The target was methylated-DNA--protein-cysteine methyltransferase from Coprothermobacter proteolyticus.

Target sequence: MKSSERICTYELPFGLWLLLLTDEERLVRTWLQDSKPNAEEIRSGVLKDFLDKYSSGLWEPSFVLNLVDWNMFTEKRAEVYRTLTTAVPMGSTITYGRLGNICNCSPRAVGSYMRTNKFPIIIPCHRVVGQKSLGGYSPEVQWKRVILEWELNNAKSNSGNRTFWSW

Starting minibinder: NPVTAEDIQDALAKLFIALQKKGGMSPQEAKNKVREIAAELKKIPSLEETYRRIQEMINAVKAQ

Computed backbone of the complex, before any changes:
């Protein structure tokens, strides 16, 4: 870990904690755990603002996405992540096949991008599901179910969470 | 097969991609543009006509 890197935590409303590795203003990665981390809680900034809104039922990822270094992804991976994050709000899901069709890549490629996502919650891979099953989720598929159920029950459909995809 | 609300959503997602790749927009610009387009398209009562209009926009962006 570089000397400019910091780890902060945020308690999510569904019994998990999000850890955030930052380098100055850039978000390097996130991860989930089910026990309270030995890390300082995030106190302010774009990441805290996003997580507070998320916990209140509002999906507003635009500013936090600017903290991700998109040039570290292949073009297709970046396209899939941006499309997922923008097009599939809280309380909604999409299948691997549909997301692949939108982004012109195979469902298997989409699956790989979801399985290797280093930004859980921020890039909402938990919203990508199989046609007949929940699909996988690293490290625990039960967390995917818990997150999706919470999102379905708590998403707000006001102007702040309104998407141009609702038809 | 009739056009569904899901088909419209997917077409708008494809327009979002096209505006970034071929249209040269940032993700935020593309999101805002698609939001404006969707608001105008909701005035059209026909899902088939809405879908056709989105496909025309995608094709126009790609032809640039």
């Amino acid at each position: 870990m570089k000397s400019s890197e910091r780890i902060c935590t945020y308690e999510l409303p569904f019994g998990l904690w999000l850890l955030l590795l930052t380098d100055e203003e850039r978000l390097v990665r996130t991860w989930l755990q089910d026990s309270k981390p030995n890390a300082e809680e995030i106190r302010s900034g774009v990441l805290k603002d996003f997580l507070d809104k998320y916990s209140s039922g509002l999906w507003e990822p635009s500013f936090v996405l600017n903290l991700v270094d998109w040039n570290m992804f292949t073009e297709k991976r970046a396209e899939v992540y941006r499309t997922l994050t923008t097009a599939v709000p809280m309380g909604s899901t999409i299948t691997y096949g549909r997301l692949g069709n939108i982004c012109n890549c195979s469902p298997r490629a989409v699956g790989s991008y979801m399985r290797t996502n280093k930004f859980p919650i921020i890039i909402p891979c938990h919203r990508v599901v199989g046609q007949k099953s929940l699909g996988g989720y690293s490290p625990e598929v039960q967390w995917k179910r818990v997150i999706l159920e919470w999102e379905l029950n708590n998403a707000k459909s006001n102007s702040g969470n309104r998407t141009f995809w609702s038809w | 097969n009739p056009v569904t609300a899901e088909d419209i959503q997917d077409a708008l997602a494809k327009l979002f991609i096209a505006l970034q790749k071929k249209g040269g927009m940032s993700p935020q610009e593309a999101k805002n543009k698609v939001r404006e387009i969707a608001a105008e398209l909701k005035k059209i009562p026909s899902l088939e006509e809405t879908y056709r209009r989105i496909q025309e926009m995608i094709n126009a962006v790609k032809a640039q």

All structures here were computed, so every effect on binding is a prediction rather than a measurement.

## Round 1: A5E

Binder A5, in helix 1, rested against target W167. Mutating it to glutamate gave a predicted loss, and the starting design remained the baseline. E5 still touched W167, but a charged group probably suited that aromatic surface less than a methyl did.

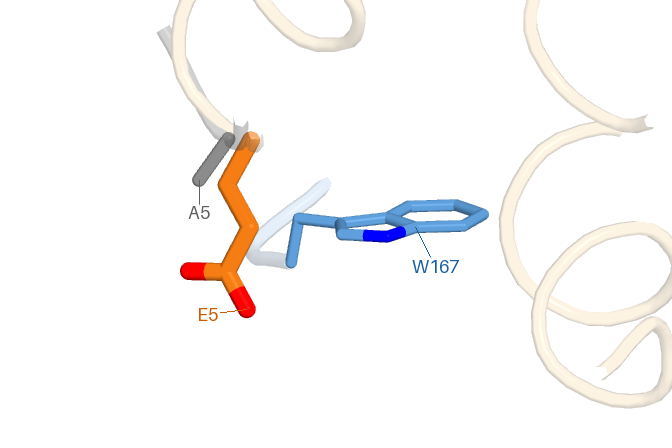
A5E beside target W167, with the old side chain in gray, the new one in orange and the target in blue. Only one of the repeated predictions is pictured each time, with dashes for its possible hydrogen bonds; the text goes by what most predictions agree on, which may be fewer bonds.

## Round 2: K14M

Binder K14, in helix 1, lay against target N101 and I102. Methionine brought a large predicted loss. The binder could no longer be placed reliably, leaving no contacts to interpret. Methionine is similarly long but uncharged, so the lysine's amine may have mattered.

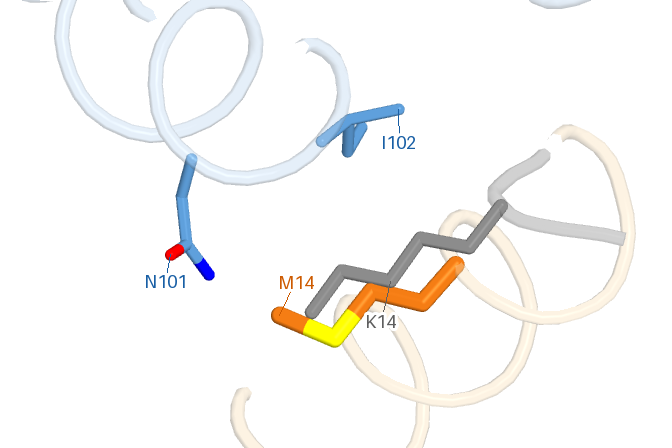
K14M with target N101 and I102.

## Round 3: K42E

In helix 2, binder K42 hydrogen-bonded to the backbone of target S166 and touched W167. The charge reversal produced a predicted gain and became the baseline. E42 met target W165, and the binder shifted: target W167 left binder A5 and I8 for F16, V34 and R35, while F16 released W165. Reseating the tryptophan may have mattered more than the charge itself.

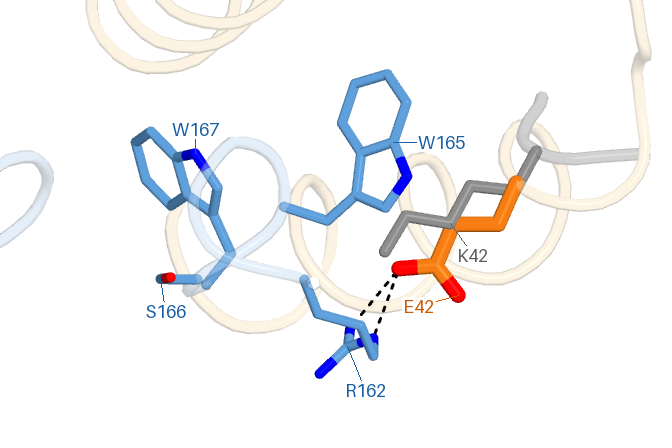
K42E with target R162, W165, S166 and W167.

## Round 4: Q9E

Binder Q9, in helix 1, contacted target F164 in the new baseline. A large predicted loss followed its mutation to glutamate. No dependable pose emerged. The two side chains are nearly the same shape, which points to the added charge or the missing hydrogen-bond donor.

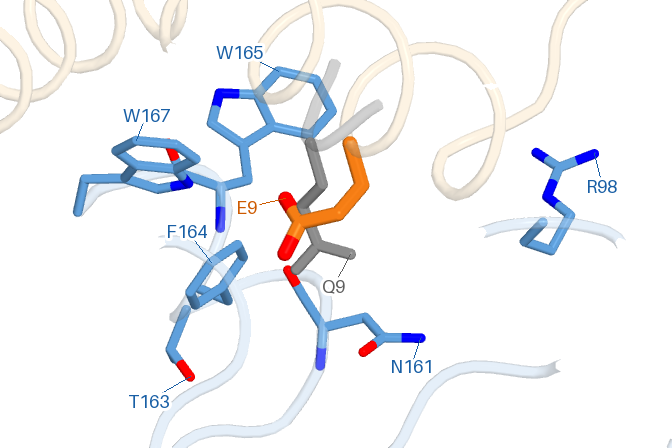
Q9E with nearby target residues, including R98, F164 and W167.

## Round 5: K31Q

Binder K31, in helix 2, hydrogen-bonded to target S62 and leaned on T86. Glutamine gave a predicted gain, making K31Q/K42E the baseline. Q31 gave up the S62 bond, kept T86 and reached target W167, while binder Q9 gained a hydrogen bond to the backbone of target A87. A neutral amide may have fitted more comfortably beside the tryptophan.

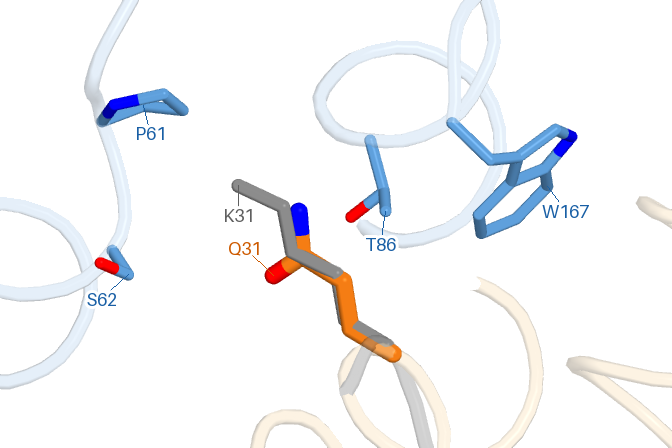
K31Q with target P61, S62, T86 and W167.

## Round 6: A13I

Binder A13, in helix 1, sat against target I102. With isoleucine, the predicted loss was large. I13 touched target A87 as well as I102, but binder Q9 lost its bond to A87, and binder F16 and I17 lost target T83 and C103, respectively. The extra bulk probably wedged the helix away from the surface.

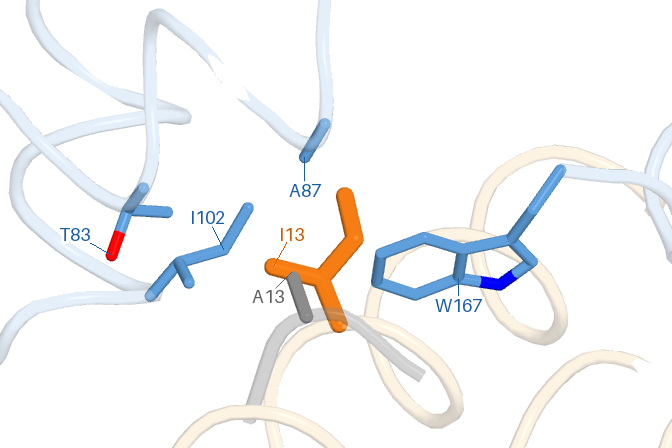
A13I with target T83, A87, I102 and W167.

## Round 7: F16I

Binder F16, in helix 1, contacted target T83, T86 and W167. Replacing it with isoleucine caused a large predicted loss. The binder's placement became uncertain. A shorter, branched side chain presumably could not bridge the target's helix and loop as the flat ring had.

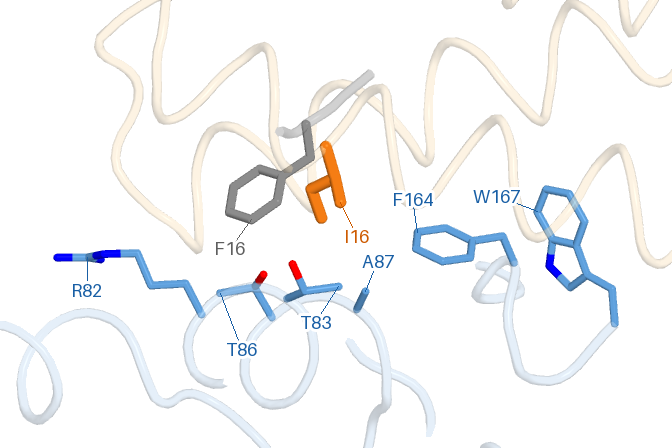
F16I with target residues including T83, T86 and W167.

## Round 8: A38F

Binder A38, in helix 2, only grazed target W165 and W167. The result for phenylalanine was a large predicted loss. F38 packed against target F164 and W167, but the binder moved, and its L12 and F16 both lost W167. The new ring seemed to compete for the tryptophan, at a cost that new hydrogen bonds elsewhere did not repay.

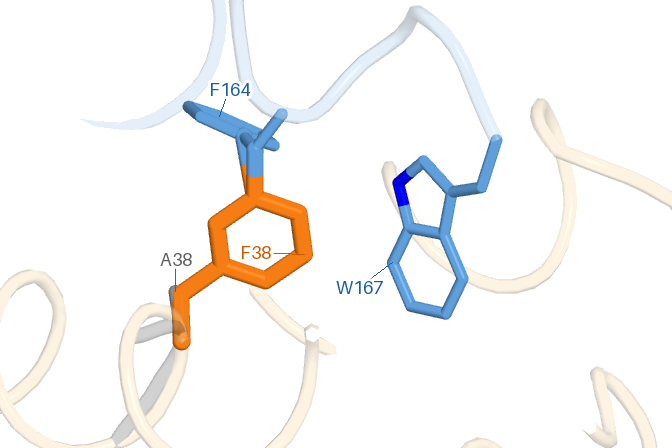
A38F with target F164 and W167, the old binder overlaid on the new pose.

## Round 9: A13Q

Binder A13, whose methyl met target I102, was changed to glutamine. This was a large predicted loss. No reliable arrangement of the complex was found. Since both a polar and a hydrophobic replacement had fared badly, size was the likelier constraint.

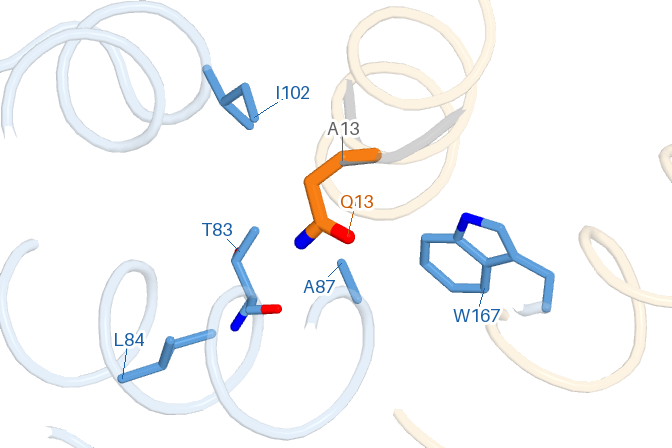
A13Q overlaid on the earlier pose, with target residues including T83, A87 and I102.

## Round 10: P27K

Binder P27, early in helix 2, packed against target R82. Lysine led to a large predicted loss. The variant had no trustworthy pose. A positive charge beside the arginine may have been repelled, or the rigid proline may have helped shape the start of the helix.

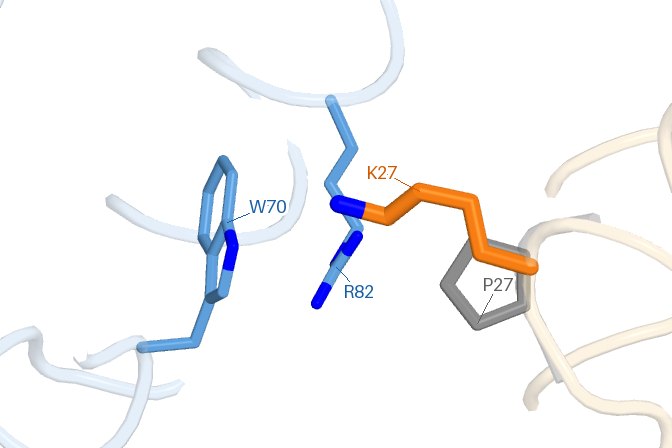
P27K overlaid on the earlier pose, with target W70 and R82.

## Round 11: E42L

Binder E42 lay against target R162 and W165. Leucine left predicted binding essentially unchanged and was not kept. L42 retained only W165; binder A38 gained that tryptophan too, while binder Q31 lost target W167. These changes may have offset one another.

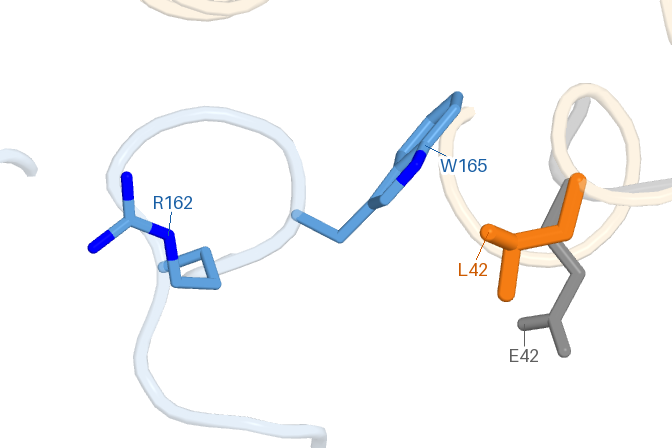
E42L with target R162 and W165.

## Round 12: E42Y

Binder E42, still beside target R162 and W165, was next mutated to tyrosine. A large predicted loss resulted. Y42 touched target S157 instead, and in the shifted pose binder D10 and K14 lost target I102. The ring was perhaps too bulky for the existing fit against the loop.

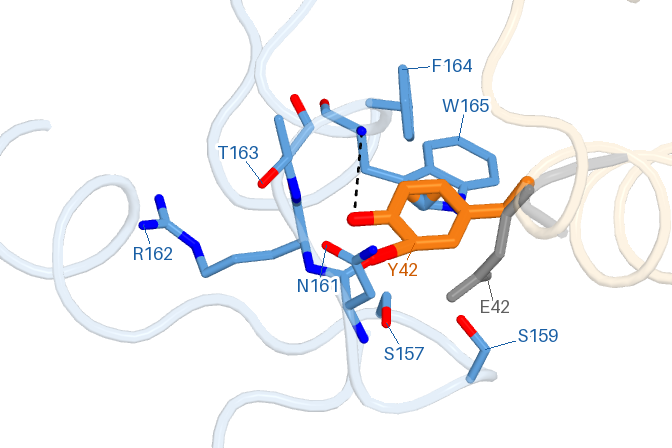
E42Y with target residues including S157, R162 and W165, the old binder overlaid on the new pose.

## Round 13: K14F

Phenylalanine replaced binder K14, the neighbor of target N101 and I102. The mutation carried a large predicted loss. F14 kept both partners, and although binder Q31 lost target W167, the contacts did little to explain so large an effect. Together with K14M, it suggested a preference for a charged or polar side chain here.

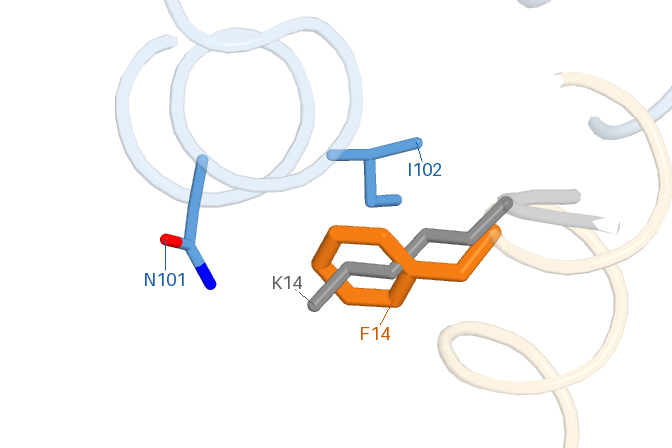
K14F with target N101 and I102.

## Round 14: R35K

Binder R35, in helix 2, packed against target W167 and hydrogen-bonded to its backbone. Lysine yielded a predicted gain, and the baseline became K31Q/R35K/K42E. K35 kept the packing without the bond. Elsewhere, target R82 gained a contact with binder F16 and a hydrogen bond with Q20, and binder P27 reached target L65, while binder E42 left target R162. Releasing the backbone bond may have let the binder settle against the target's helices.

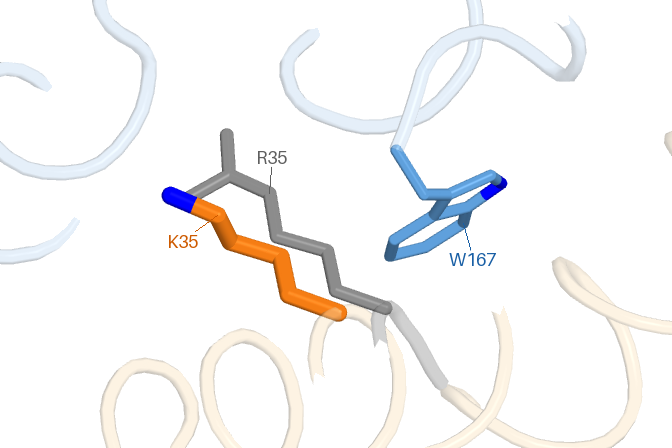
R35K with target W167.

## Round 15: E42L

Binder E42 now touched target T163, F164 and W165, and hydrogen-bonded to the F164 backbone. On this baseline, leucine gave a predicted loss. L42 contacted target R162, F164 and W165 without that bond, and binder F16, P27 and Q28 lost their links to target R82, L65 and N66, respectively. The mutation had been neutral in round 11, possibly because there was then no hydrogen bond to lose.

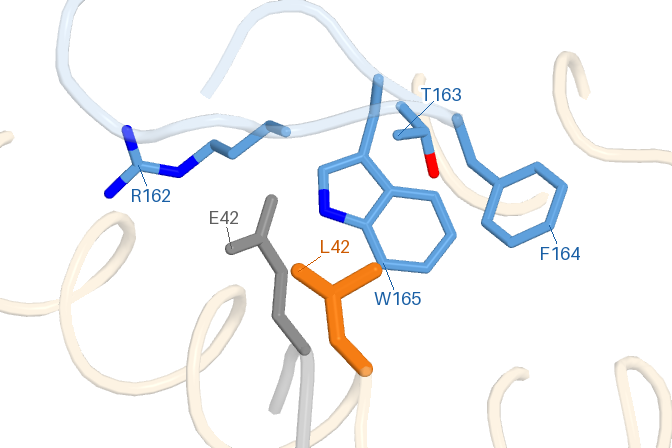
E42L with target R162, T163, F164 and W165.

## Round 16: D10Y

Binder D10, in helix 1, touched target R98 and I102 and formed a salt bridge with the arginine. Tyrosine produced a large predicted loss. Y10 kept the packing but could not form the bridge, and binder E6 lost its own bridge to R98. A new hydrogen bond from binder K14 to target N101 was apparently poor compensation for those charge pairs.

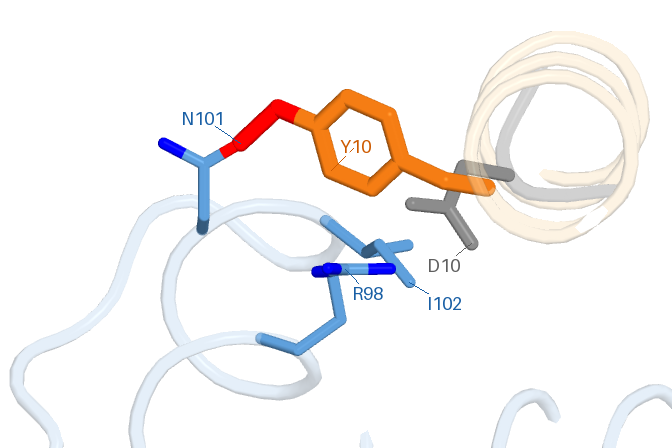
D10Y with target R98, N101 and I102.

## Round 17: E42K

Binder E42, which lay along target T163 to W165 and bonded to the F164 backbone, was returned to lysine. Predicted binding held about level, and the baseline stood. K42 regained target S166 and W167; W167 returned to binder A5 and I8 and left F16. The loop seemed to allow two comparable arrangements, so the advantage of glutamate in round 3 probably depended on the rest of the sequence.

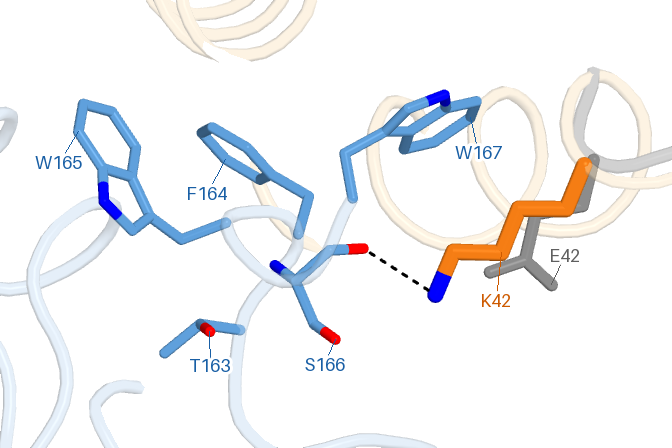
E42K with target T163, F164, W165, S166 and W167.

## The final design

The best design was K31Q/R35K/K42E, from round 14, a large predicted gain over the start.

Final sequence: NPVTAEDIQDALAKLFIALQKKGGMSPQEAQNKVKEIAAELEKIPSLEETYRRIQEMINAVKAQ

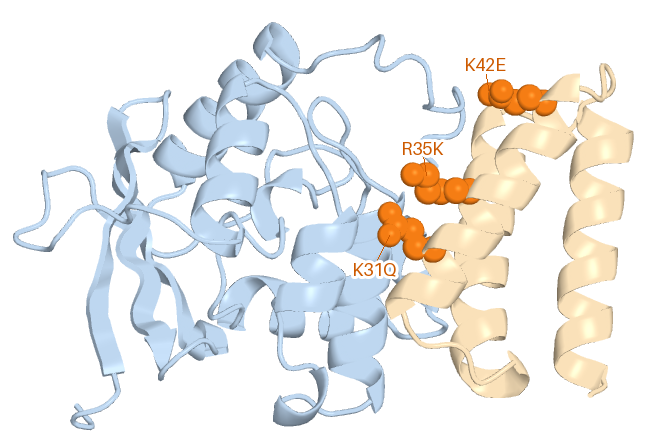
The final complex, with the target in pale blue, the binder in pale orange and the K31Q/R35K/K42E side chains as orange spheres.

On binder helix 1, the predictions favored acidic E6 and D10 facing target R98, a small A13 and a lysine at 14 against target I102, and an aromatic F16 spanning target R82, T83, T86 and W167. Neutral Q9 supplied hydrogen bonds to target A87 and S166. Binder L12, I17, Q20 and K21 also made contacts but were never varied.

On binder helix 2, they favored proline at 27 against target L65 and R82, glutamine at 31, which ended up beside target S62 and L65, lysine at 35 on target W167, and a small residue at 38. Position 42 accepted glutamate or lysine in the final background, while tolerance of leucine depended on the baseline.

The predictions argued against adding bulk at binder positions 13 and 38, placing glutamate at 5 or 9 or tyrosine at 42, trading the charges at 10 and 14 for hydrophobic or aromatic groups, and giving up F16 or P27. Each predicted gain came with new contacts away from the mutated residue, whereas extra packing at the mutated site alone was a poor guide.